Interviewer: The site on aq_668, an uncharacterized protein from Aquifex aeolicus, mixes exposed hydrocarbon with charges of both signs. How can an antibody Fv cover the greasy parts while accommodating the charged ones?

The target sequence is: MSSVKFLQNLKRINEEDLRNLMEKGETFVLYVRSERLYDKVKEIFDVDVVFPELAKSFEGIPFYWGDADELKELNVIPPSVLIFKEGKPVEFLQGIKTWAEYTRKLKESLLC

The starting Fv is: VH: EVTLKESGPALVKPTQTLTLTCTFSGFSRFLFIMILGWIRQPPGKALEWLANIYWYIPESYNPSLKNRLTISKDTSKNQVVLTMTNMDPVDTATYYCARLAFLGDTVWGQGTMVTVSS VL: DIQMTQSPSSLSASVGDRVTITCLASEDIRGFLAWYQQKPGKAPKLLIYAADELSSGVPSRFSGSGSGTDYTLTISSLQPEDFATYYCQQALVENFTFGGGTKVEIK

Here is the predicted structure of the unmutated complex.
């Protein structure tokens, strides 16, 4: 069974949702995963588990997730965590990272 | 629909600097996250990656050529520009601009032949 | 840098033959491998991405397999239009690198 269930309390977005967020100049974090590649890319499980915990640690900033097949124009390797500031992507974190690296990048990108 | 077209000189003399332009269209201006790359192919030889450009993170270059390459973008003109210094006859190749993909949906220009000759 | 070693460099086969092309990566690329077909005078065309996913419009006689460092492109029943050069490409890191190519010639 896929670990996508760990994301059940976070809003899933598609490409239209992402375009709207960017057009409005929103600041948010987006996790891109792939259900289709889940069994081939073992790091997806790791980020499925970590991403909700990051969301709990950075209240006040929206955390969304989506499937790469519904976000094709992003053209990123799943799993990836992207940080958007004022509607623009400012950071691409490909693969599983340490807790320290995730939190450092989030602080550097969003809290300055 | 994404389209790419290469333009630049067909003939360059040794030691000169090559400037190639890739003009792109068909991208949403609100979702402008893409990897554009330059790849070359000498006649009868293999494909060789040169450089990638991203809109919001640093560019990457083929390590064996990085001292000779510069890639830049001009969003107002929908263009990506590759500059390669100190051209040599071994650099004679077809040069392609491409939108490379990790999950499919690749797009290639038709290529432009560049000859380096006295 | 991840280097891609492709074999054989060329082969000859008859229509209807099963053709196998191998690509070896210098490090684990976790299945992020693409296969391209290139005919003379044309830009490369994507056949396979993510090691075994068939690109849209590509005939089902093409298939990909492999994991880790070892990958294979298979043409199950070679057709006259499959005369071309085939390239593998790693798509794990931003420094996209290509194999040396395999020229497939029809006997």
């Amino acid at each position: 069974m896929s670990s996508v269930k760990f994301l059940q309390n976070l809003k899933r977005i598609n490409e239209e949702d992402l375009r709207n967020l960017m057009e409005k100049g929103e600041t948010f974090v987006l996790y891109v995963r792939s259900e289709r590649l889940y069994d081939k890319v073992k790091e997806i499980f790791d980020v499925d588990v970590v991403f909700p915990e990051l969301a709990k640690s950075f209240e006040g900033i929206p955390f969304y997730w989506g499937d790469a097949d519904e976000l094709k124009e992003l053209n990123v390797i799943p799993p990836s965590v992207l940080i958007f500031k004022e509607g623009k992507p400012v950071e691409f974190l490909q693969g599983i990272k340490t807790w320290a690296e995730y939190t450092r990048k989030l602080k550097e990108s969003l809290l300055c | 629909e994404v389209t790419l077209k290469e333009s630049g000189p067909a003939l360059v003399k040794p030691t000169q600097t090559l400037t190639l332009t890739c003009t792109f269209s068909g991208f949403s201006r609100f979702l402008f996250i893409m990897i554009l790359g330059w790849i070359r192919q000498p006649p009868g030889k293999a494909l060789e990656w040169l450089a990638n450009i991203y809109w919001y993170i640093p560019e990457s270059y083929n390590p064996s050529l990085k001292n000779r390459l510069t890639i830049s973008k001009d969003t107002s003109k929908n263009q990506v520009v590759l500059t390669m210094t100190n051209m040599d006859p071994v650099d004679t190749a077809t040069y392609y601009c491409a939108r490379l993909a990790f999950l499919g949906d690749t797009v290639w220009g038709q290529g432009t032949m560049v000859t380096v000759s006295s | 840098d991840i280097q891609m070693t492709q074999s054989p460099s060329s082969l000859s086969a008859s229509v209807g033959d099963r053709v196998t092309i191998t690509c070896l990566a210098s490090e684990d690329i976790r299945g992020f491998l693409a296969w391209y077909q290139q005919k003379p005078g044309k830009a490369p065309k994507l056949l396979i991405y993510a090691a075994d996913e068939l690109s849209s419009g590509v005939p089902s006689r093409f298939s990909g397999s492999g994991s880790g460092t070892d990958y294979t492109l298979t043409i199950s029943s070679l057709q006259p239009e499959d005369f071309a050069t085939y390239y593998c490409q790693q798509a794990l890191v931003e420094n996209f690198t290509f194999g040396g190519g395999t020229k497939v010639e029809i006997k």

Designer: Every structure and outcome here is a computed view of the interface, not a laboratory measurement. Numbering runs sequentially along each chain. Binder residues carry VH or VL, and all others are the target's.

At the start, VH L31 lies against a helix around M22, VH I33 touches L74, F84 and P89, and VH F102 follows the loop from N75 to I77. VL R30, VL D52 and VL E53 form salt bridges with E43, K40 and R36, respectively.

Interviewer: Is VL R30→H an upgrade on that starting design?

Designer: No, a predicted downgrade. Arginine pairs with E43, whereas the histidine variant cannot be placed reliably. Histidine is shorter and mostly neutral, so it probably cannot sustain that salt bridge.

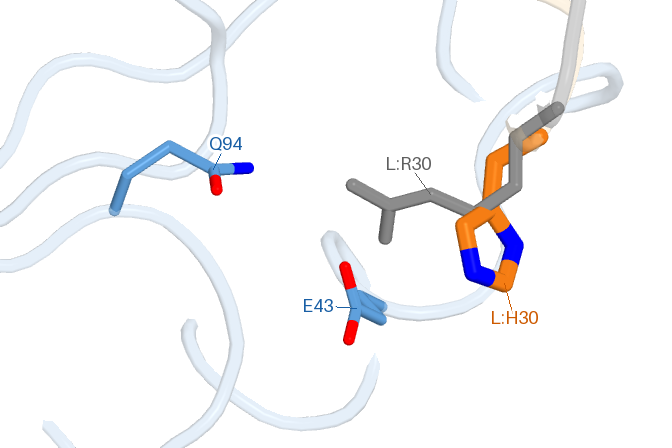
VL R30→H near target E43 and Q94, with the old side chain gray, the new one orange and target residues blue. The close-ups each come from a single predicted structure, whose polar contacts are dashed; a bond that most other predictions lack is treated as absent in the text.

Interviewer: Would VH D105→L bind better or worse than the current lead?

Designer: Worse, in the prediction. The aspartate only grazes K72, yet with leucine the binding pose becomes uncertain. A negative charge near that lysine may matter more than such slight contact suggests.

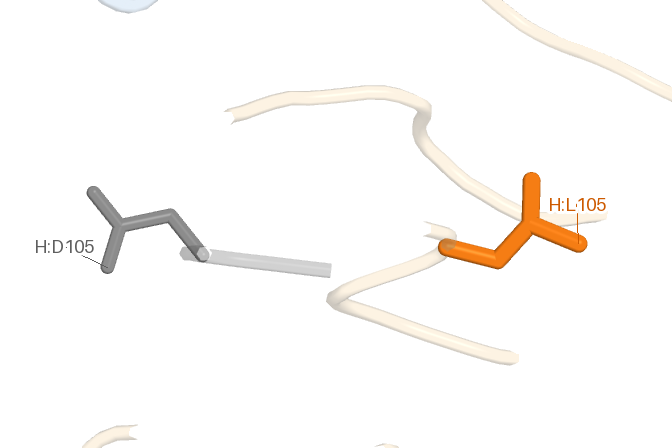
VH D105→L, with the old binder laid onto the new pose and no target residue close enough to draw.

Interviewer: Would you keep or drop VH I35→Y, VH Y56→A and VL F32→V together?

Designer: Either way; predicted binding hardly shifts, so the current lead stays. VH 35 still only brushes N75, VH 56 moves from P89 to V90 and E91, and VL 32 keeps I77 but loses V41. New packing elsewhere may offset lost hydrogen bonds to E73 and N75.

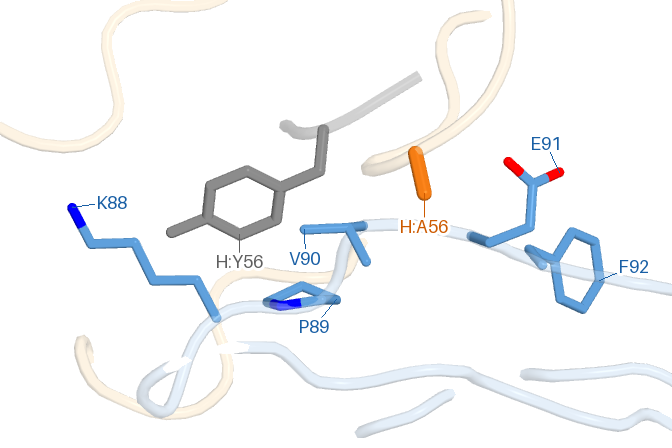
VH Y56→A beside target K88, P89, V90, E91 and F92.

Interviewer: Is VH Y56→G with VH F102→P an upgrade?

Designer: No, more of a sidegrade in the model. Glycine merely skims P89, where tyrosine packs. Proline retains I77 but gives up V76 and N75, including the backbone hydrogen bond to N75. A new hydrogen bond from VH S28 to E73 may compensate in part.

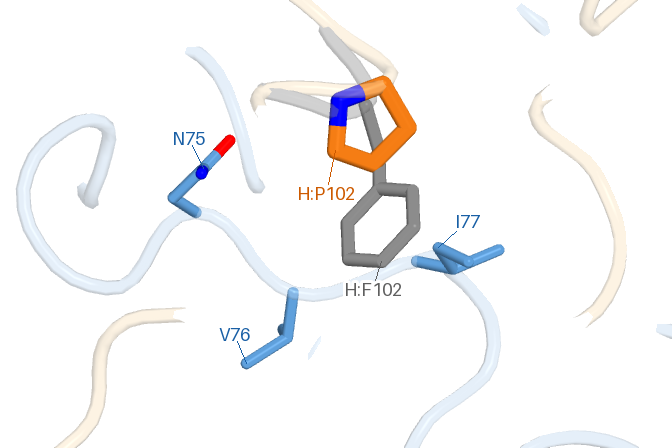
VH F102→P beside target N75, V76 and I77.

Interviewer: Would VL D52→I with VL E53→R bind better or worse?

Designer: Far worse, by prediction. The two CDR-L2 acids pair with K40 and R36, and without them no dependable pose emerges. Removing one negative charge and reversing another probably clashes with this basic patch, though the trial cannot apportion the damage.

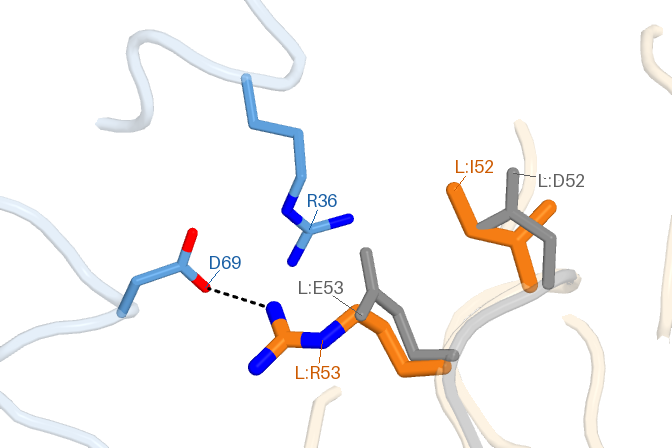
VL D52→I and VL E53→R with target R36 and D69, the old binder laid onto the new pose.

Interviewer: Would you keep or drop VL D52→E?

Designer: Either would do; expected binding is about the same, and aspartate stays. Glutamate preserves the salt bridge to K40 despite its extra methylene, which suggests that charge matters more here than exact reach.

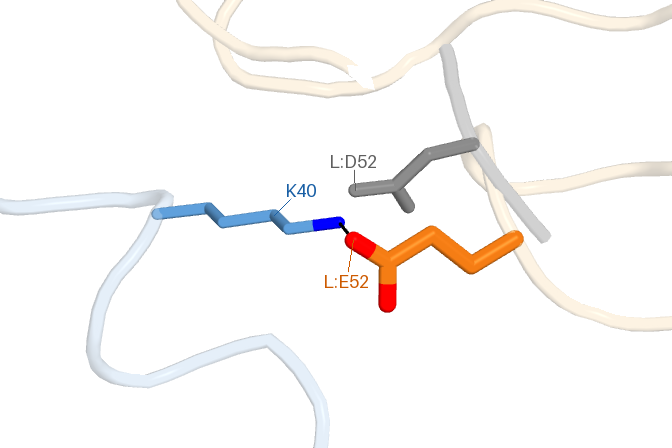
VL D52→E beside target K40.

Interviewer: Is VH F102→P alone an upgrade?

Designer: No, a computed downgrade. Phenylalanine lines N75, V76 and I77 and bonds to N75 through its backbone, while the proline variant has no trustworthy pose. Proline lacks both the aromatic ring and the backbone NH, but it is tolerated alongside VH Y56→G, so its cost seems to depend on its surroundings.

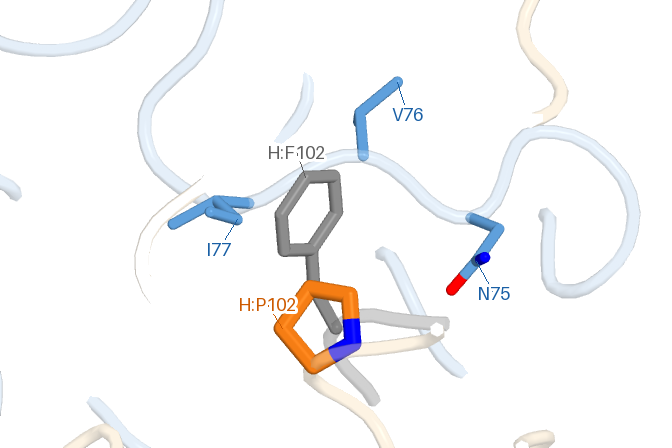
VH F102→P with target N75, V76 and I77.

Interviewer: Would VH F30→S, VH L31→K and VH A101→N together bind better or worse?

Designer: Neither; they are modelled as about the same. Serine trades packing on E23 for a hydrogen bond to E73. Lysine replaces leucine's broad helix contact with packing and hydrogen bonds at M22 and E23. Asparagine, like alanine, stays peripheral near N75. The pose shifts, and VH F32 takes over E15, L18 and R19, perhaps balancing the exchange.

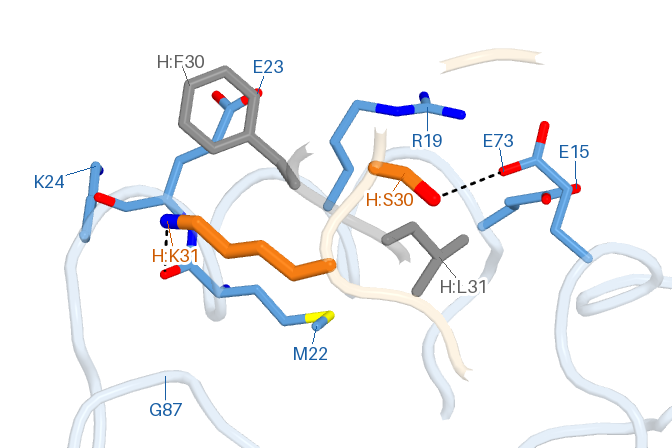
VH F30→S and VH L31→K among target residues including R19, M22, E23 and E73.

Interviewer: Would you keep or drop VH I33→G?

Designer: Keep it; predicted binding improves, and it becomes the current lead. Isoleucine rests on L74, F84 and P89, whereas glycine hardly reaches L74 and N75. However, VH F30 gains R19, and VH F32 gains L74 and F92. Glycine's small size and flexibility may let CDR-H1 bring these neighbouring rings onto the target.

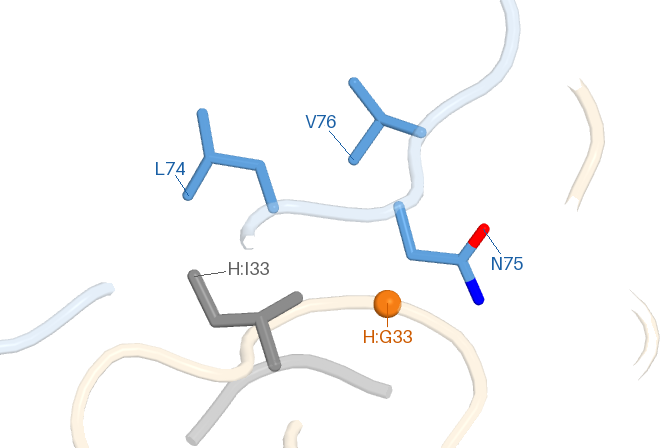
VH I33→G near target L74, N75 and V76, with the old binder laid onto the new pose.

Interviewer: Is the combination of VH I35→N, VH W55→F and VL F32→W an upgrade?

Designer: Yes, a predicted upgrade, and all three carry forward. VH 35 goes from no stable contact to grazing N75, and VH 55 has no stable contact in either form. VL 32 keeps I77 and exchanges V41 for L37 and P78, while the VL A50 backbone gains a hydrogen bond to K40 and VH F32 loses its packing. The broad indole plausibly suits this hydrophobic patch, but the trial isolates no single replacement.

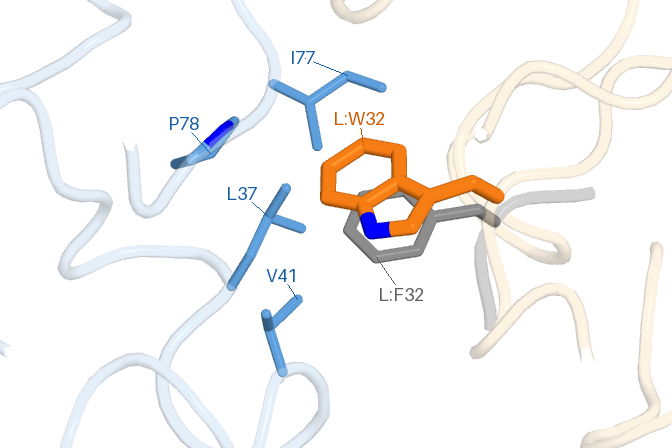
VL F32→W beside target L37, V41, I77 and P78.

Interviewer: Would VH Y56→E bind better or worse than the current lead?

Designer: About the same in the prediction, so tyrosine stays. Glutamate loses the P89 contact and finds no lasting partner, but VH M34 picks up P89 and M22. The tyrosine's packing appears replaceable.

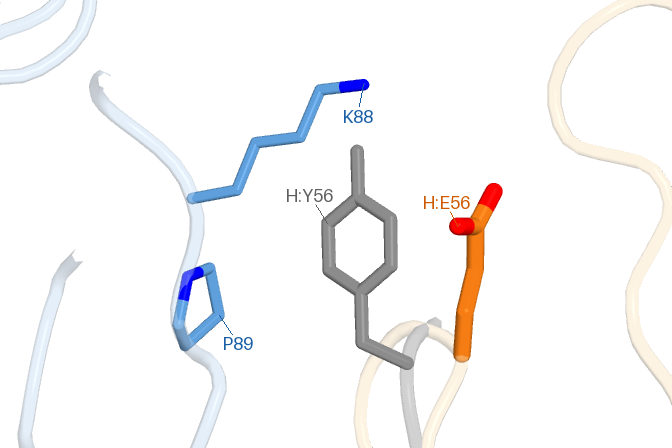
VH Y56→E near target K88 and P89.

Interviewer: Would you keep or drop VH D105→W?

Designer: Drop it; modelled binding suffers badly. Aspartate sits at the edge of K72, and tryptophan leaves the pose unresolved. As with leucine, the charge is gone, and the extra bulk may add to the problem.

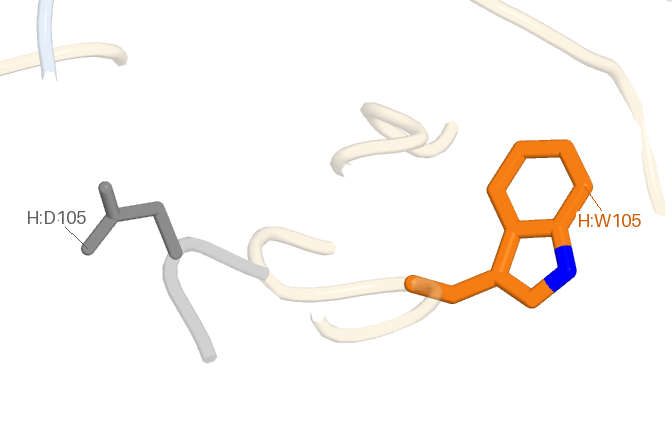
VH D105→W, with the old binder laid onto the new pose and no target residue near enough to show.

Interviewer: Is VH Y56→G with VH D105→E an upgrade?

Designer: No, a computed sidegrade. Neither new residue holds a steady contact, so P89 and K72 lose these partners. The pose shifts, and VH R29 forms a salt bridge with E73. Tolerance of glutamate fits a preference for negative charge at VH 105, although the paired replacement clouds that reading.

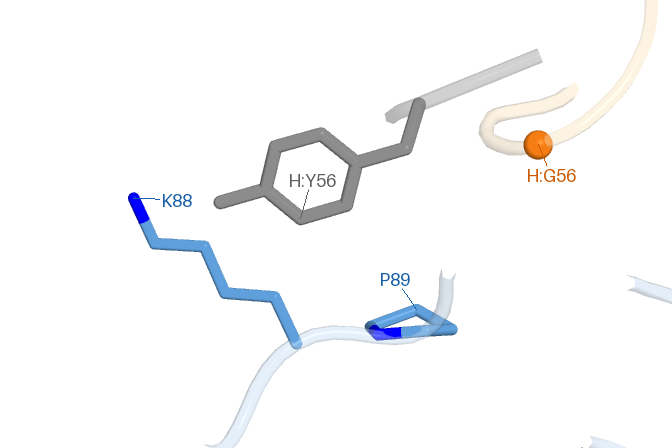
VH Y56→G near target K88 and P89.

Interviewer: Would VH S28→Y with VH F102→Y bind better or worse?

Designer: Worse than the current lead, by prediction. VH 28 loses its faint contact with R19 and E73, while VH Y102 retains the phenylalanine's contacts from N75 to I77. The pose shifts, taking VH F30 off M22 and VH M34 off L74, but other contacts form, so the contacts give no clear explanation.

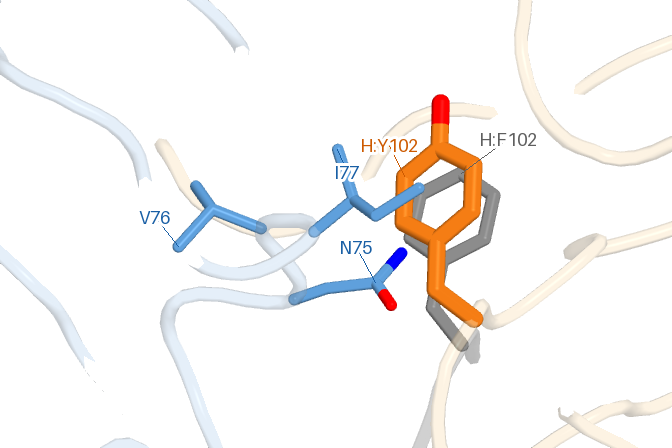
VH F102→Y beside target N75, V76 and I77.

Interviewer: Would you keep or drop VH M34→L?

Designer: Either way; expected binding holds level, and methionine stays. Leucine keeps L74 and swaps F92 for packing and a backbone hydrogen bond at N75. A similarly sized hydrophobic residue seems to serve equally well.

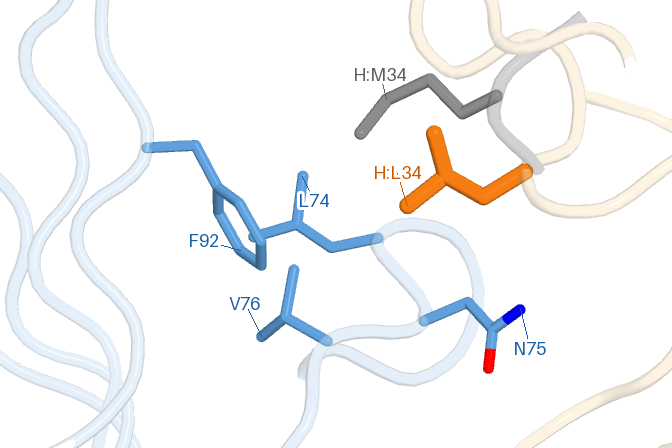
VH M34→L with target L74, N75, V76 and F92.

Interviewer: Is the combination of VH M34→V, VH L103→T and VL R30→S an upgrade?

Designer: No, a predicted downgrade. Valine keeps L74 but loses F92, threonine only skims A68 where leucine packs, and serine drops the E43 salt bridge. That last loss echoes the histidine trial, though any of the three could contribute.

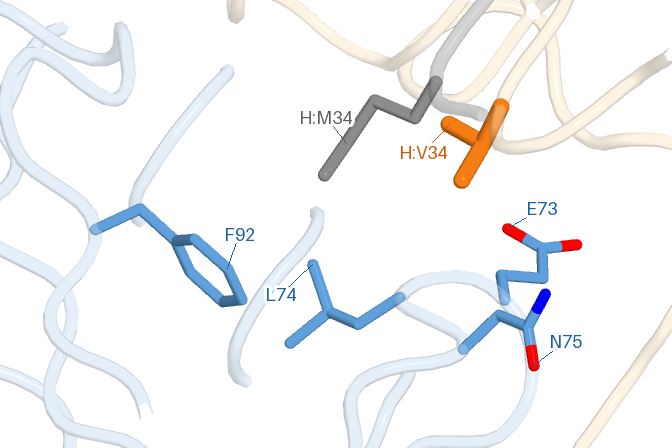
VH M34→V near target E73, L74, N75 and F92.

Interviewer: Would VL W32→L bind better or worse?

Designer: Worse, in the model. Tryptophan spans L37, I77 and P78, whereas leucine scarcely reaches I77. The backbone hydrogen bonds from VL A50 to K40 and VH F102 to N75 also vanish. This single replacement suggests that the large ring helps seat the current lead in a way that hydrophobicity alone does not.

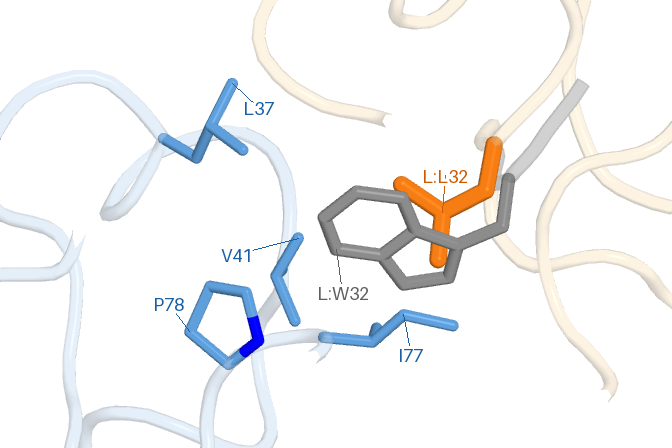
VL W32→L beside target L37, V41, I77 and P78.

Interviewer: Would you keep or drop VH F32→Y with VH F102→P?

Designer: Keep it; computed binding improves, and both join the current lead. VH F32 has no stable contact, while tyrosine settles against M22. Proline again holds I77 and gives up N75 and V76. It may favor a useful CDR-H3 shape in this altered setting, but given its earlier neutral and harmful showings, the gain belongs to the pair.

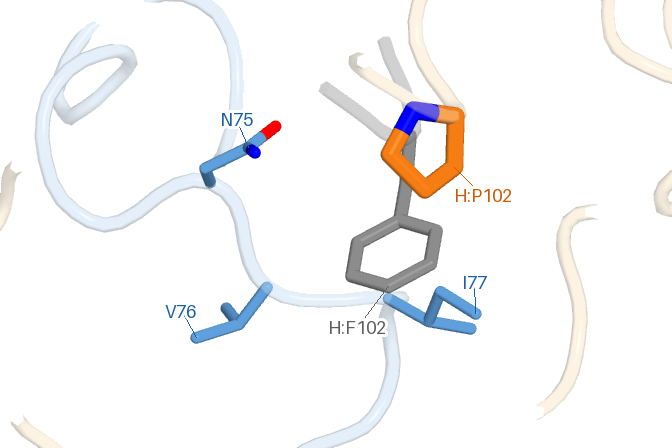
VH F102→P next to target N75, V76 and I77.

Interviewer: Which design is best overall?

Designer: The one carrying VH F32→Y, VH I33→G, VH I35→N, VH W55→F, VH F102→P and VL F32→W. It is predicted to bind far better than the start, with a confidently modelled interface.

Its sequence is: VH: EVTLKESGPALVKPTQTLTLTCTFSGFSRFLYGMNLGWIRQPPGKALEWLANIYFYIPESYNPSLKNRLTISKDTSKNQVVLTMTNMDPVDTATYYCARLAPLGDTVWGQGTMVTVSS VL: DIQMTQSPSSLSASVGDRVTITCLASEDIRGWLAWYQQKPGKAPKLLIYAADELSSGVPSRFSGSGSGTDYTLTISSLQPEDFATYYCQQALVENFTFGGGTKVEIK

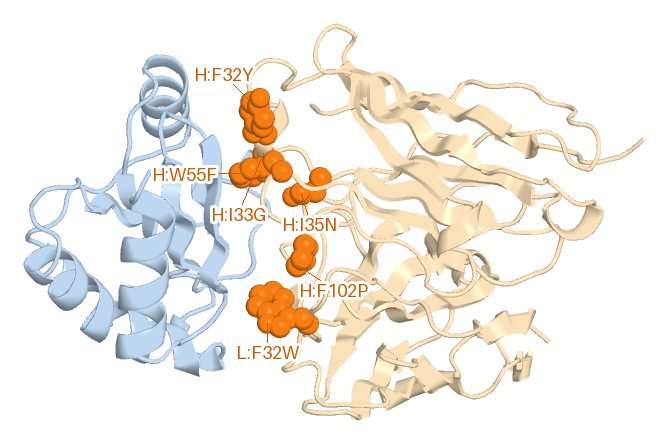
The whole final complex, with the target pale blue, the binder pale orange and side chains that differ from the start as orange spheres.

Interviewer: What does this target want from a binder?

Designer: The predictions favor matched charges around a hydrophobic patch. In the best design, VL R30 pairs with E43, the acids VL D52 and VL E53 with K40, and VH D105 with K72. A broad ring at VL 32 covers L37, I77 and P78, joined by nonpolar VH P102 on I77 and VH L103 on P78.

They also favor glycine at VH 33, with nearby aromatics at VH 30 and VH 32 on M22, and VH R29 pairing with E23. VH F55 and VH Y56 cover P89 and F92, though VH 56 tolerates quite different residues.

They disfavor hydrophobic residues at VH 105, losing the VL 30 arginine, replacing both CDR-L2 acids, and shrinking VL W32 to leucine. Proline at VH 102 is favored only in combination, so it needs judging alongside the other loops.